# Side-chain preferences of a minibinder against SarZ

The target was SarZ, a bacterial helix-turn-helix transcriptional regulator. The site comprised a pair of strands, the neighbouring loops and the start of a helix.

Target sequence: MNDKYIVHFMSKTKKKMIKFIQKELAENNLKEIDPSYGNILTALYESNKPLTMNEIVKKTSKDKSTITALVKKLLDLGYVKKFKSTEDNRVTFIVLTEKAEGIKETYTKISKNLNKTVYSGFSDSEKKVFLDLLKRINDNLNNI

Starting 73-residue minibinder: MTEEEITKAVEKLLDEHEEELKGLSVKGLRALFKKLEKKVKEYYPDDELDSEKFEEAAYKLYFRRVREEEKKQ

Predicted starting complex, target first:
Amino acid sequence: MNDKYIVHFMSKTKKKMIKFIQKELAENNLKEIDPSYGNILTALYESNKPLTMNEIVKKTSKDKSTITALVKKLLDLGYVKKFKSTEDNRVTFIVLTEKAEGIKETYTKISKNLNKTVYSGFSDSEKKVFLDLLKRINDNLNNI
Amino acid sequence: MTEEEITKAVEKLLDEHEEELKGLSVKGLRALFKKLEKKVKEYYPDDELDSEKFEEAAYKLYFRRVREEEKKQ
Repeated sequence: MNDKYIVHFMSKTKKKMIKFIQKELAENNLKEIDPSYGNILTALYESNKPLTMNEIVKKTSKDKSTITALVKKLLDLGYVKKFKSTEDNRVTFIVLTEKAEGIKETYTKISKNLNKTVYSGFSDSEKKVFLDLLKRINDNLNNI
Repeated sequence: MTEEEITKAVEKLLDEHEEELKGLSVKGLRALFKKLEKKVKEYYPDDELDSEKFEEAAYKLYFRRVREEEKKQ
């Protein structure tokens, strides 16, 4: 593998992971869920409590306009509800619906299947080194 | 019932169930709010209760309590 083609290889790998997730979602009758919703659903499932828009932005490390658009899609599909704070109308909190709770197990299984496929043949130390190196690449780009 | 009446009723019920609120998951919170809605219907049997407005008030007042508790930290 030639190291000067990193952008090409990362883009190609991401596209394959997205296609894998899309296939799994379709096979489980969840084709309305786009893989891009994944970080928001994960944040809400893991918190197991209502989160503000700002807390979702912090937990996902995505920009606010992206989170706003994705939350709107989840609202329209009925996976979340939003409520304004009584103290500050600029603060909105996001709550998982019963529909979202109903798919939690299926969603978790799809995430687990992706992880199994991606890390197939990896030792625990190889996985740790790989993730550390990805983090370092990401951190190198934060200062530009 | 008016939004003000719903809000007052929810506030009293959350005060009465303060210990039940501690450590609840979203699923548990939803179950509690259904229980509280039933209590309001029992107290006001001749009045219509908008379930959507009740839910909105319940989450708003619950979230206010959570944020107030966080500020004490």

The binder's second helix lay against target N48 to P50, L96 and E98, while its third crossed the hydrophobic strand residues F83, F93 and V95 towards the target's E87 loop. All structures and outcomes came from computational prediction and scoring of the interface, with nothing measured experimentally. Each variant was made from the best design so far, called the template.

## 1. Positions 26, 60 and 67

The first variant combined V to L at position 26, K to F at position 60 and R to K at position 67. The original residues had touched target N48 to P50, T86 and E87, respectively. It ranked lower and was discarded. No reliable pose emerged, so the contacts offered no explanation.

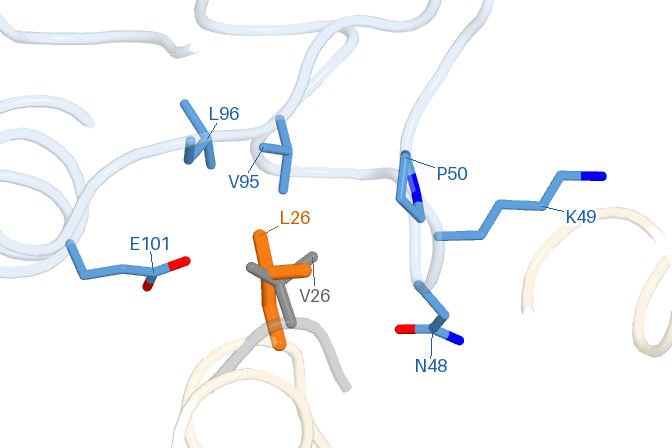
V26L near target N48, K49 and P50, with the old side chain gray, the new one orange and target residues blue. The close-ups each come from a single predicted structure, whose polar contacts are dashed; the text goes by what most predictions agree on, which may be fewer bonds.

## 2. Positions 59 and 63

In helix 3, Y to W at position 59 accompanied F to W at position 63. The tyrosine had rested on target F83 and V95, the phenylalanine on F93. The ranking hardly moved, and the template stayed. Both tryptophans reached further, including to target P50, but binder V26 lost its backbone hydrogen bond to target N48, perhaps cancelling the benefit.

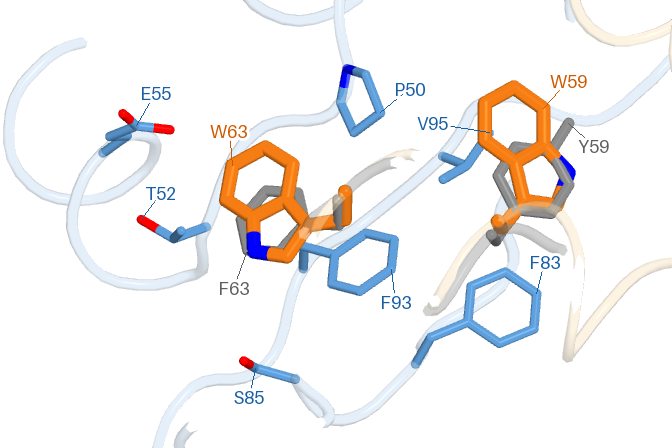
Y59W and F63W with target P50, F83, F93 and V95.

## 3. Position 59

Y to W at position 59, over target F83 and V95, was then made alone. This variant was predicted to bind more tightly and became the template. The indole added target P50 and F93 while the N48 hydrogen bond survived, suggesting that a larger ring covered the hydrophobic patch better.

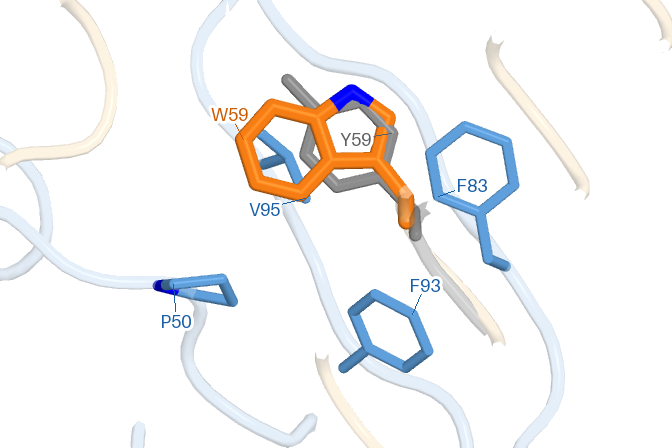
Y59W among target P50, F83, F93 and V95.

## 4. Position 30

R to G at position 30 removed a helix 2 side chain that had hydrogen-bonded to the target's L96 backbone and touched T97 and E98. The variant ranked far lower and could not be placed confidently. Glycine probably both sacrificed those contacts and loosened the helix.

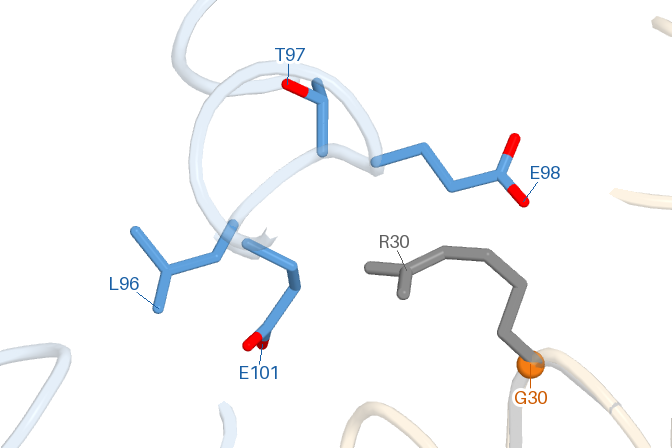
R30G, laid onto the earlier pose, near target L96, T97 and E98.

## 5. Positions 30 and 60

R to W at position 30, beside target L96 to E98, was paired with K to Q at position 60, beside target T86. Superior by the score, the pair was carried forward. Binder W30 kept the bond to L96 and additionally reached target K81 and V95, while binder Q60 hydrogen-bonded to the target's K84 backbone. Either broader packing or the new bond could have helped.

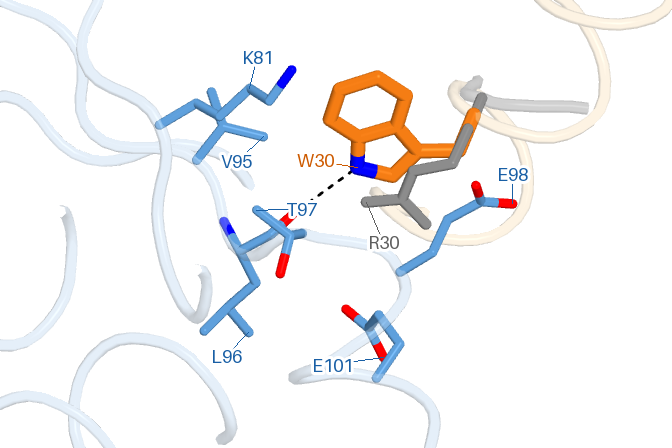
R30W with target K81, V95, L96 and E98.

## 6. Position 68

E to K at position 68 reversed a helix 3 charge close to target E87. Predicted binding was essentially unchanged, and the swap was not kept. The lysine found no lasting partner, and the repulsion it relieved had apparently mattered little.

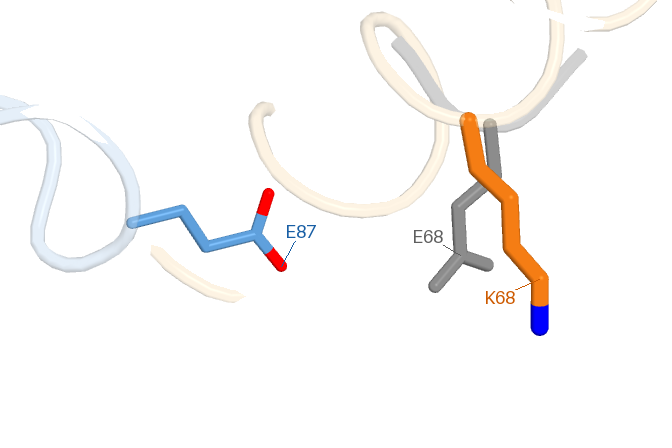
E68K near target E87.

## 7. Positions 12, 27 and 63

This variant carried K to E at position 12, K to P at position 27 and F to Y at position 63. Binder K12 had lacked a stable partner, K27 had touched target E101, and F63 had met target P50 and F93. It was far inferior by the score. The replacements kept those contacts, the tyrosine adding target F83, but packing elsewhere against target K81 and E87 was lost. Proline may have disturbed helix 2, although its effect was not isolated.

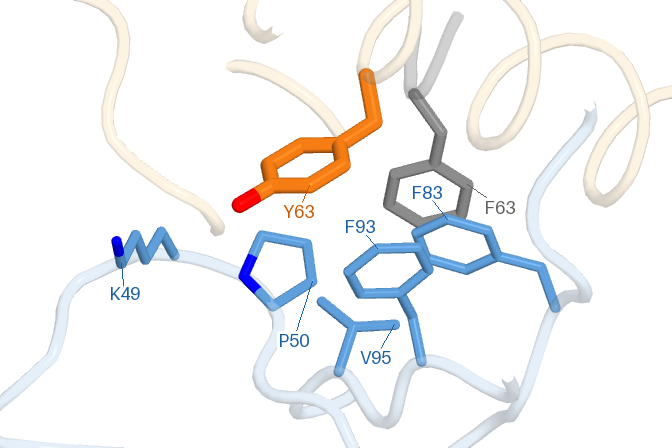
F63Y among target P50, F83 and F93.

## 8. Position 55

E to A at position 55 removed a salt bridge between helix 3 and target K81. The variant ranked about level with the template, which was retained. Alanine made no persistent contact, so the bridge seemed dispensable.

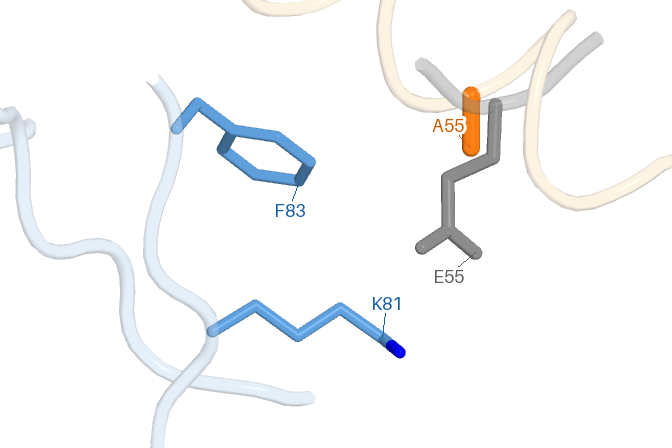
E55A near target K81 and F83.

## 9. Positions 27 and 63

K to P at position 27, facing target E101, was combined with F to H at position 63, facing target P50 and F93. The design was predicted to bind much more weakly and had no dependable pose. Sharing proline with variant 7 made that swap a suspect, though both variants also put a more polar ring on hydrophobic surface.

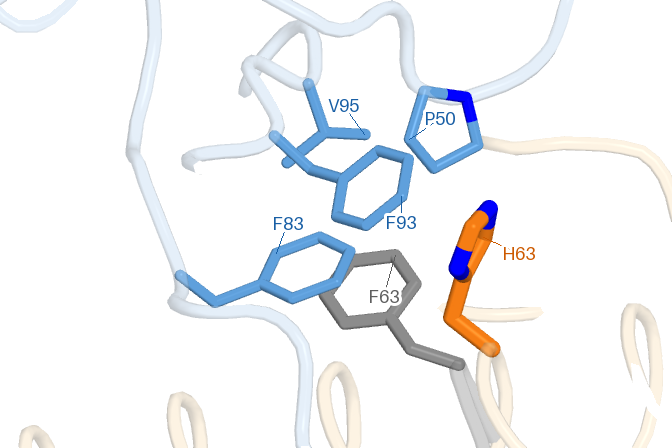
F63H with target P50, F83, F93 and V95.

## 10. Position 59

W to Y at position 59 restored the original residue where tryptophan had covered target P50, F83 and V95. This ranked far lower, and the binder's placement became uncertain. The result supported a preference for the larger ring, without explaining why the starting design had tolerated tyrosine.

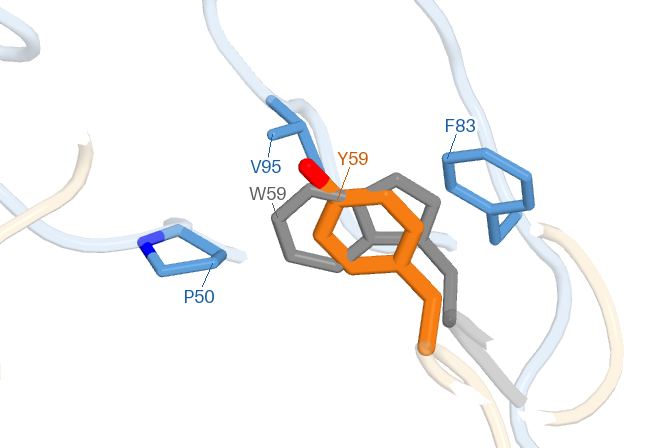
W59Y near target P50, F83 and V95.

## 11. Position 27

K to E at position 27 reversed the charge lying against target E101. Much weaker binding was predicted. The glutamate still touched E101, so replacing a complementary charge with a repelling one was the likely cause.

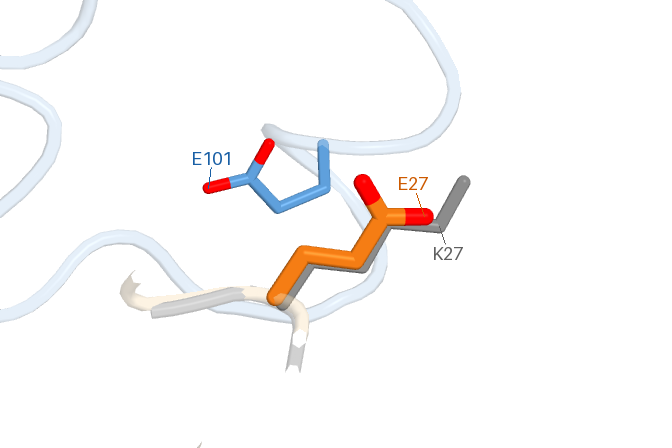
K27E beside target E101.

## 12. Positions 55 and 59

E to Q at position 55 neutralised the partner of target K81, and W to F at position 59 shrank the ring on target P50, F83 and V95. The combination was inferior by the score. Glutamine only grazed target K81 and F83, and phenylalanine missed P50. Since alanine had been tolerated at position 55, the smaller ring was more probably responsible.

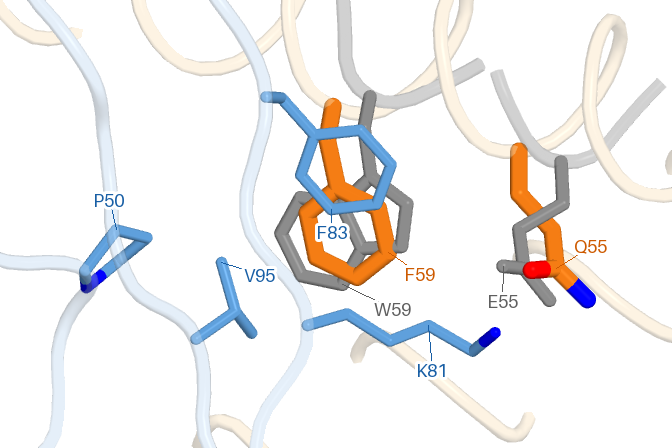
E55Q and W59F with target P50, K81, F83 and V95.

## 13. Position 25

S to D at position 25 altered a binder loop residue that had only brushed target N48. The variant ranked higher and became the template. Aspartate settled against N48, plausibly because its longer, polar side chain suited the neighbouring amide.

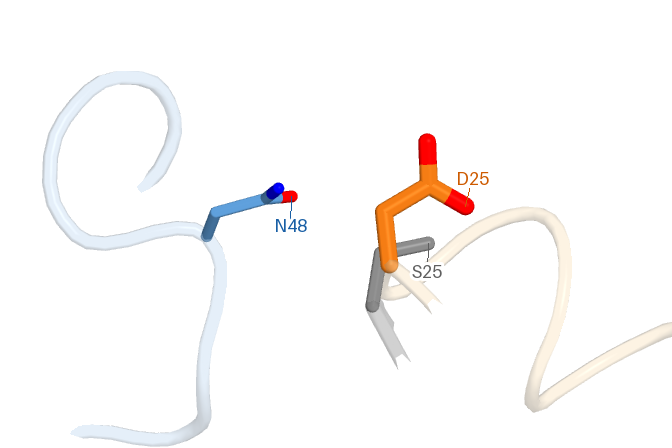
S25D beside target N48.

## 14. Position 63

F to V at position 63 removed a ring that had touched target P50, T52 and F93. The score was similar, leaving the template in place. Valine met target P50, F83 and F93 as surrounding contacts shifted, implying that a smaller hydrophobic residue sufficed.

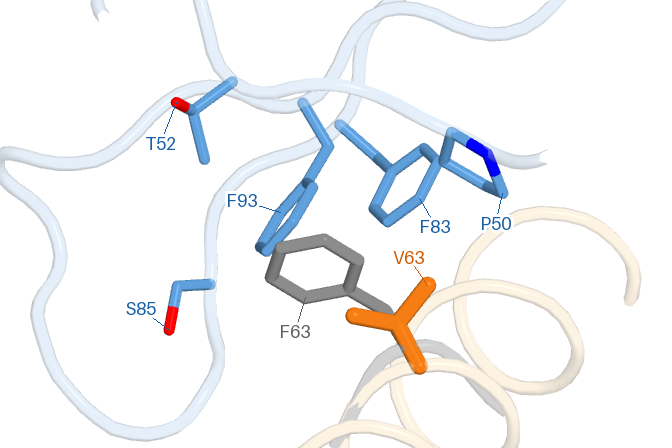
F63V among target P50, T52, F83 and F93.

## 15. Position 60

Q to Y at position 60 replaced the residue that had bonded to the target's K84 backbone and touched T86. This variant was predicted to bind far more weakly. Tyrosine lay against target S85, E87 and F93 and hydrogen-bonded to E87, which apparently could not substitute for glutamine's hold on the backbone.

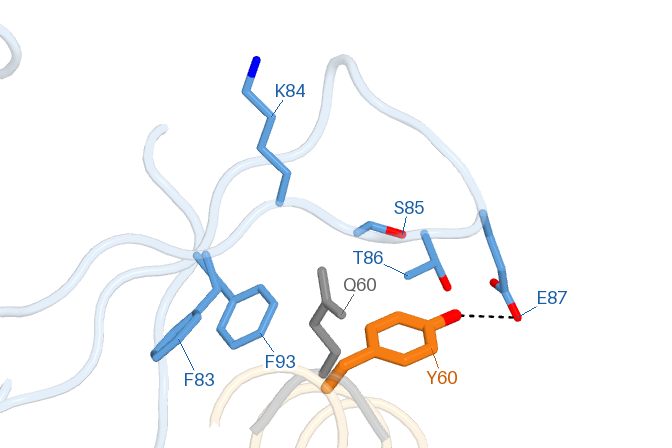
Q60Y with target K84, S85, T86, E87 and F93.

## 16. Positions 25, 27 and 56

D to N at position 25, K to I at position 27 and E to F at position 56 changed the partners of target N48, E101 and F83, respectively. Together they ranked far lower. Asparagine scarcely reached N48, isoleucine met E101 without a complementary charge, and phenylalanine moved to target T86. Any of these might have contributed.

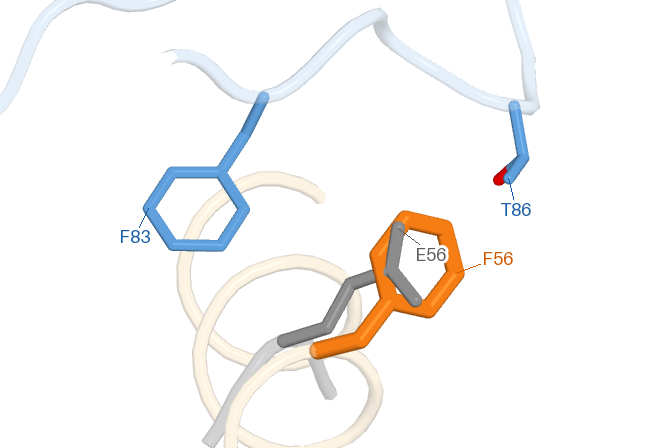
E56F near target F83 and T86.

## 17. Positions 30 and 67

W to D at position 30 came with R to M at position 67. The tryptophan had spanned target V95 to E98, and the arginine by now formed a salt bridge with the target's own E55. Far inferior by the score, the variant yielded no trustworthy pose. A short acid near target E98 probably lost packing and added repulsion, though methionine's share was unknown.

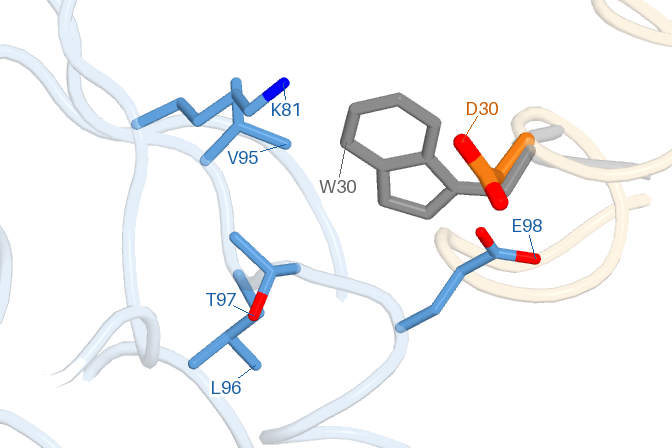
W30D, laid onto the earlier pose, near target V95 to E98.

## 18. Positions 14 and 63

L to Q at position 14, a helix 1 site without regular target contact, joined F to W at position 63, over target P50, T52 and F93. The ranking was about the same, and neither swap was adopted. Tryptophan added target S85, but extra bulk here again seemed to offer little.

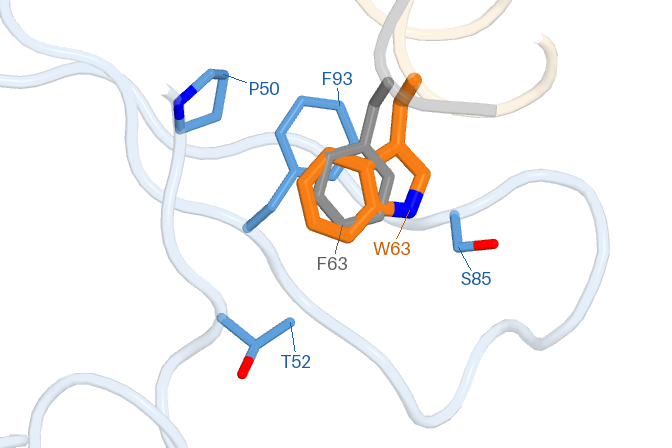
F63W among target P50, T52, S85 and F93.

## 19. Positions 34, 46 and 67

The swaps were K to H at position 34, D to N at position 46 and R to L at position 67. Binder K34 and R67 had formed salt bridges with target E98 and E55, while binder D46, in a loop, had no steady partner. Tighter binding was predicted, and all three were kept. Histidine packed against and hydrogen-bonded to target E98, leucine reached target F93, and asparagine remained unengaged. Binder V26 also regained its backbone bond to target N48. These contacts plausibly helped, but no swap could be credited alone.

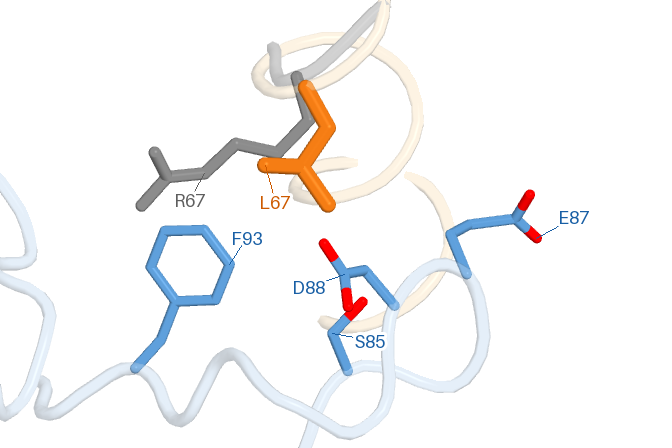
R67L, with the old binder laid onto the new pose, near target S85, E87, D88 and F93.

## The resulting design and the preferences of SarZ

Variant 19 was the best overall, ranking far above the start with a confidently predicted interface. It carried the new residues D25, W30, H34, N46, W59, Q60 and L67.

Final sequence: MTEEEITKAVEKLLDEHEEELKGLDVKGLWALFHKLEKKVKEYYPNDELDSEKFEEAAWQLYFRRVLEEEKKQ

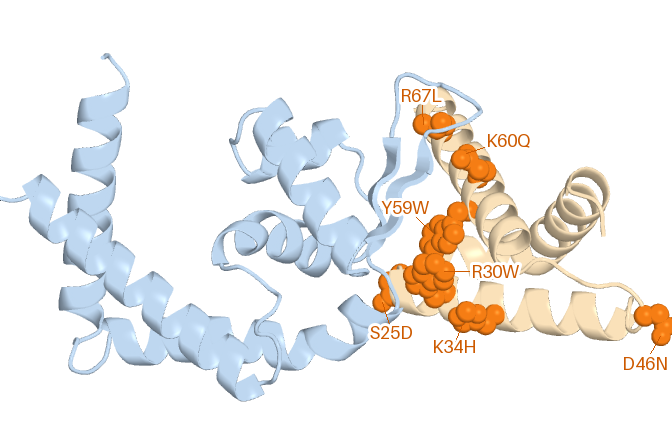
The final complex, with the target pale blue, the binder pale orange and side chains that differ from the start as orange spheres.

The predictions favoured tryptophan at binder position 59, over target F83 and V95, supported by hydrophobic residues at positions 63 and 67 near target F93. Size mattered little at position 63. They also favoured a large hydrogen-bond donor at position 30 and glutamine at position 60, both engaging the target's backbone. Around these, the preferred binder had aspartate at position 25 and valine at 26 by target N48, lysine at 27 by target E101, and a polar partner for target E98 at 34.

The charges at binder positions 55 and 68 made little difference. The predictions argued against an acid at position 27, glycine at 30, smaller rings at 59 and tyrosine at 60. Proline at 27, aspartate at 30 and tyrosine or histidine at 63 also looked best avoided, although each was seen only alongside other swaps.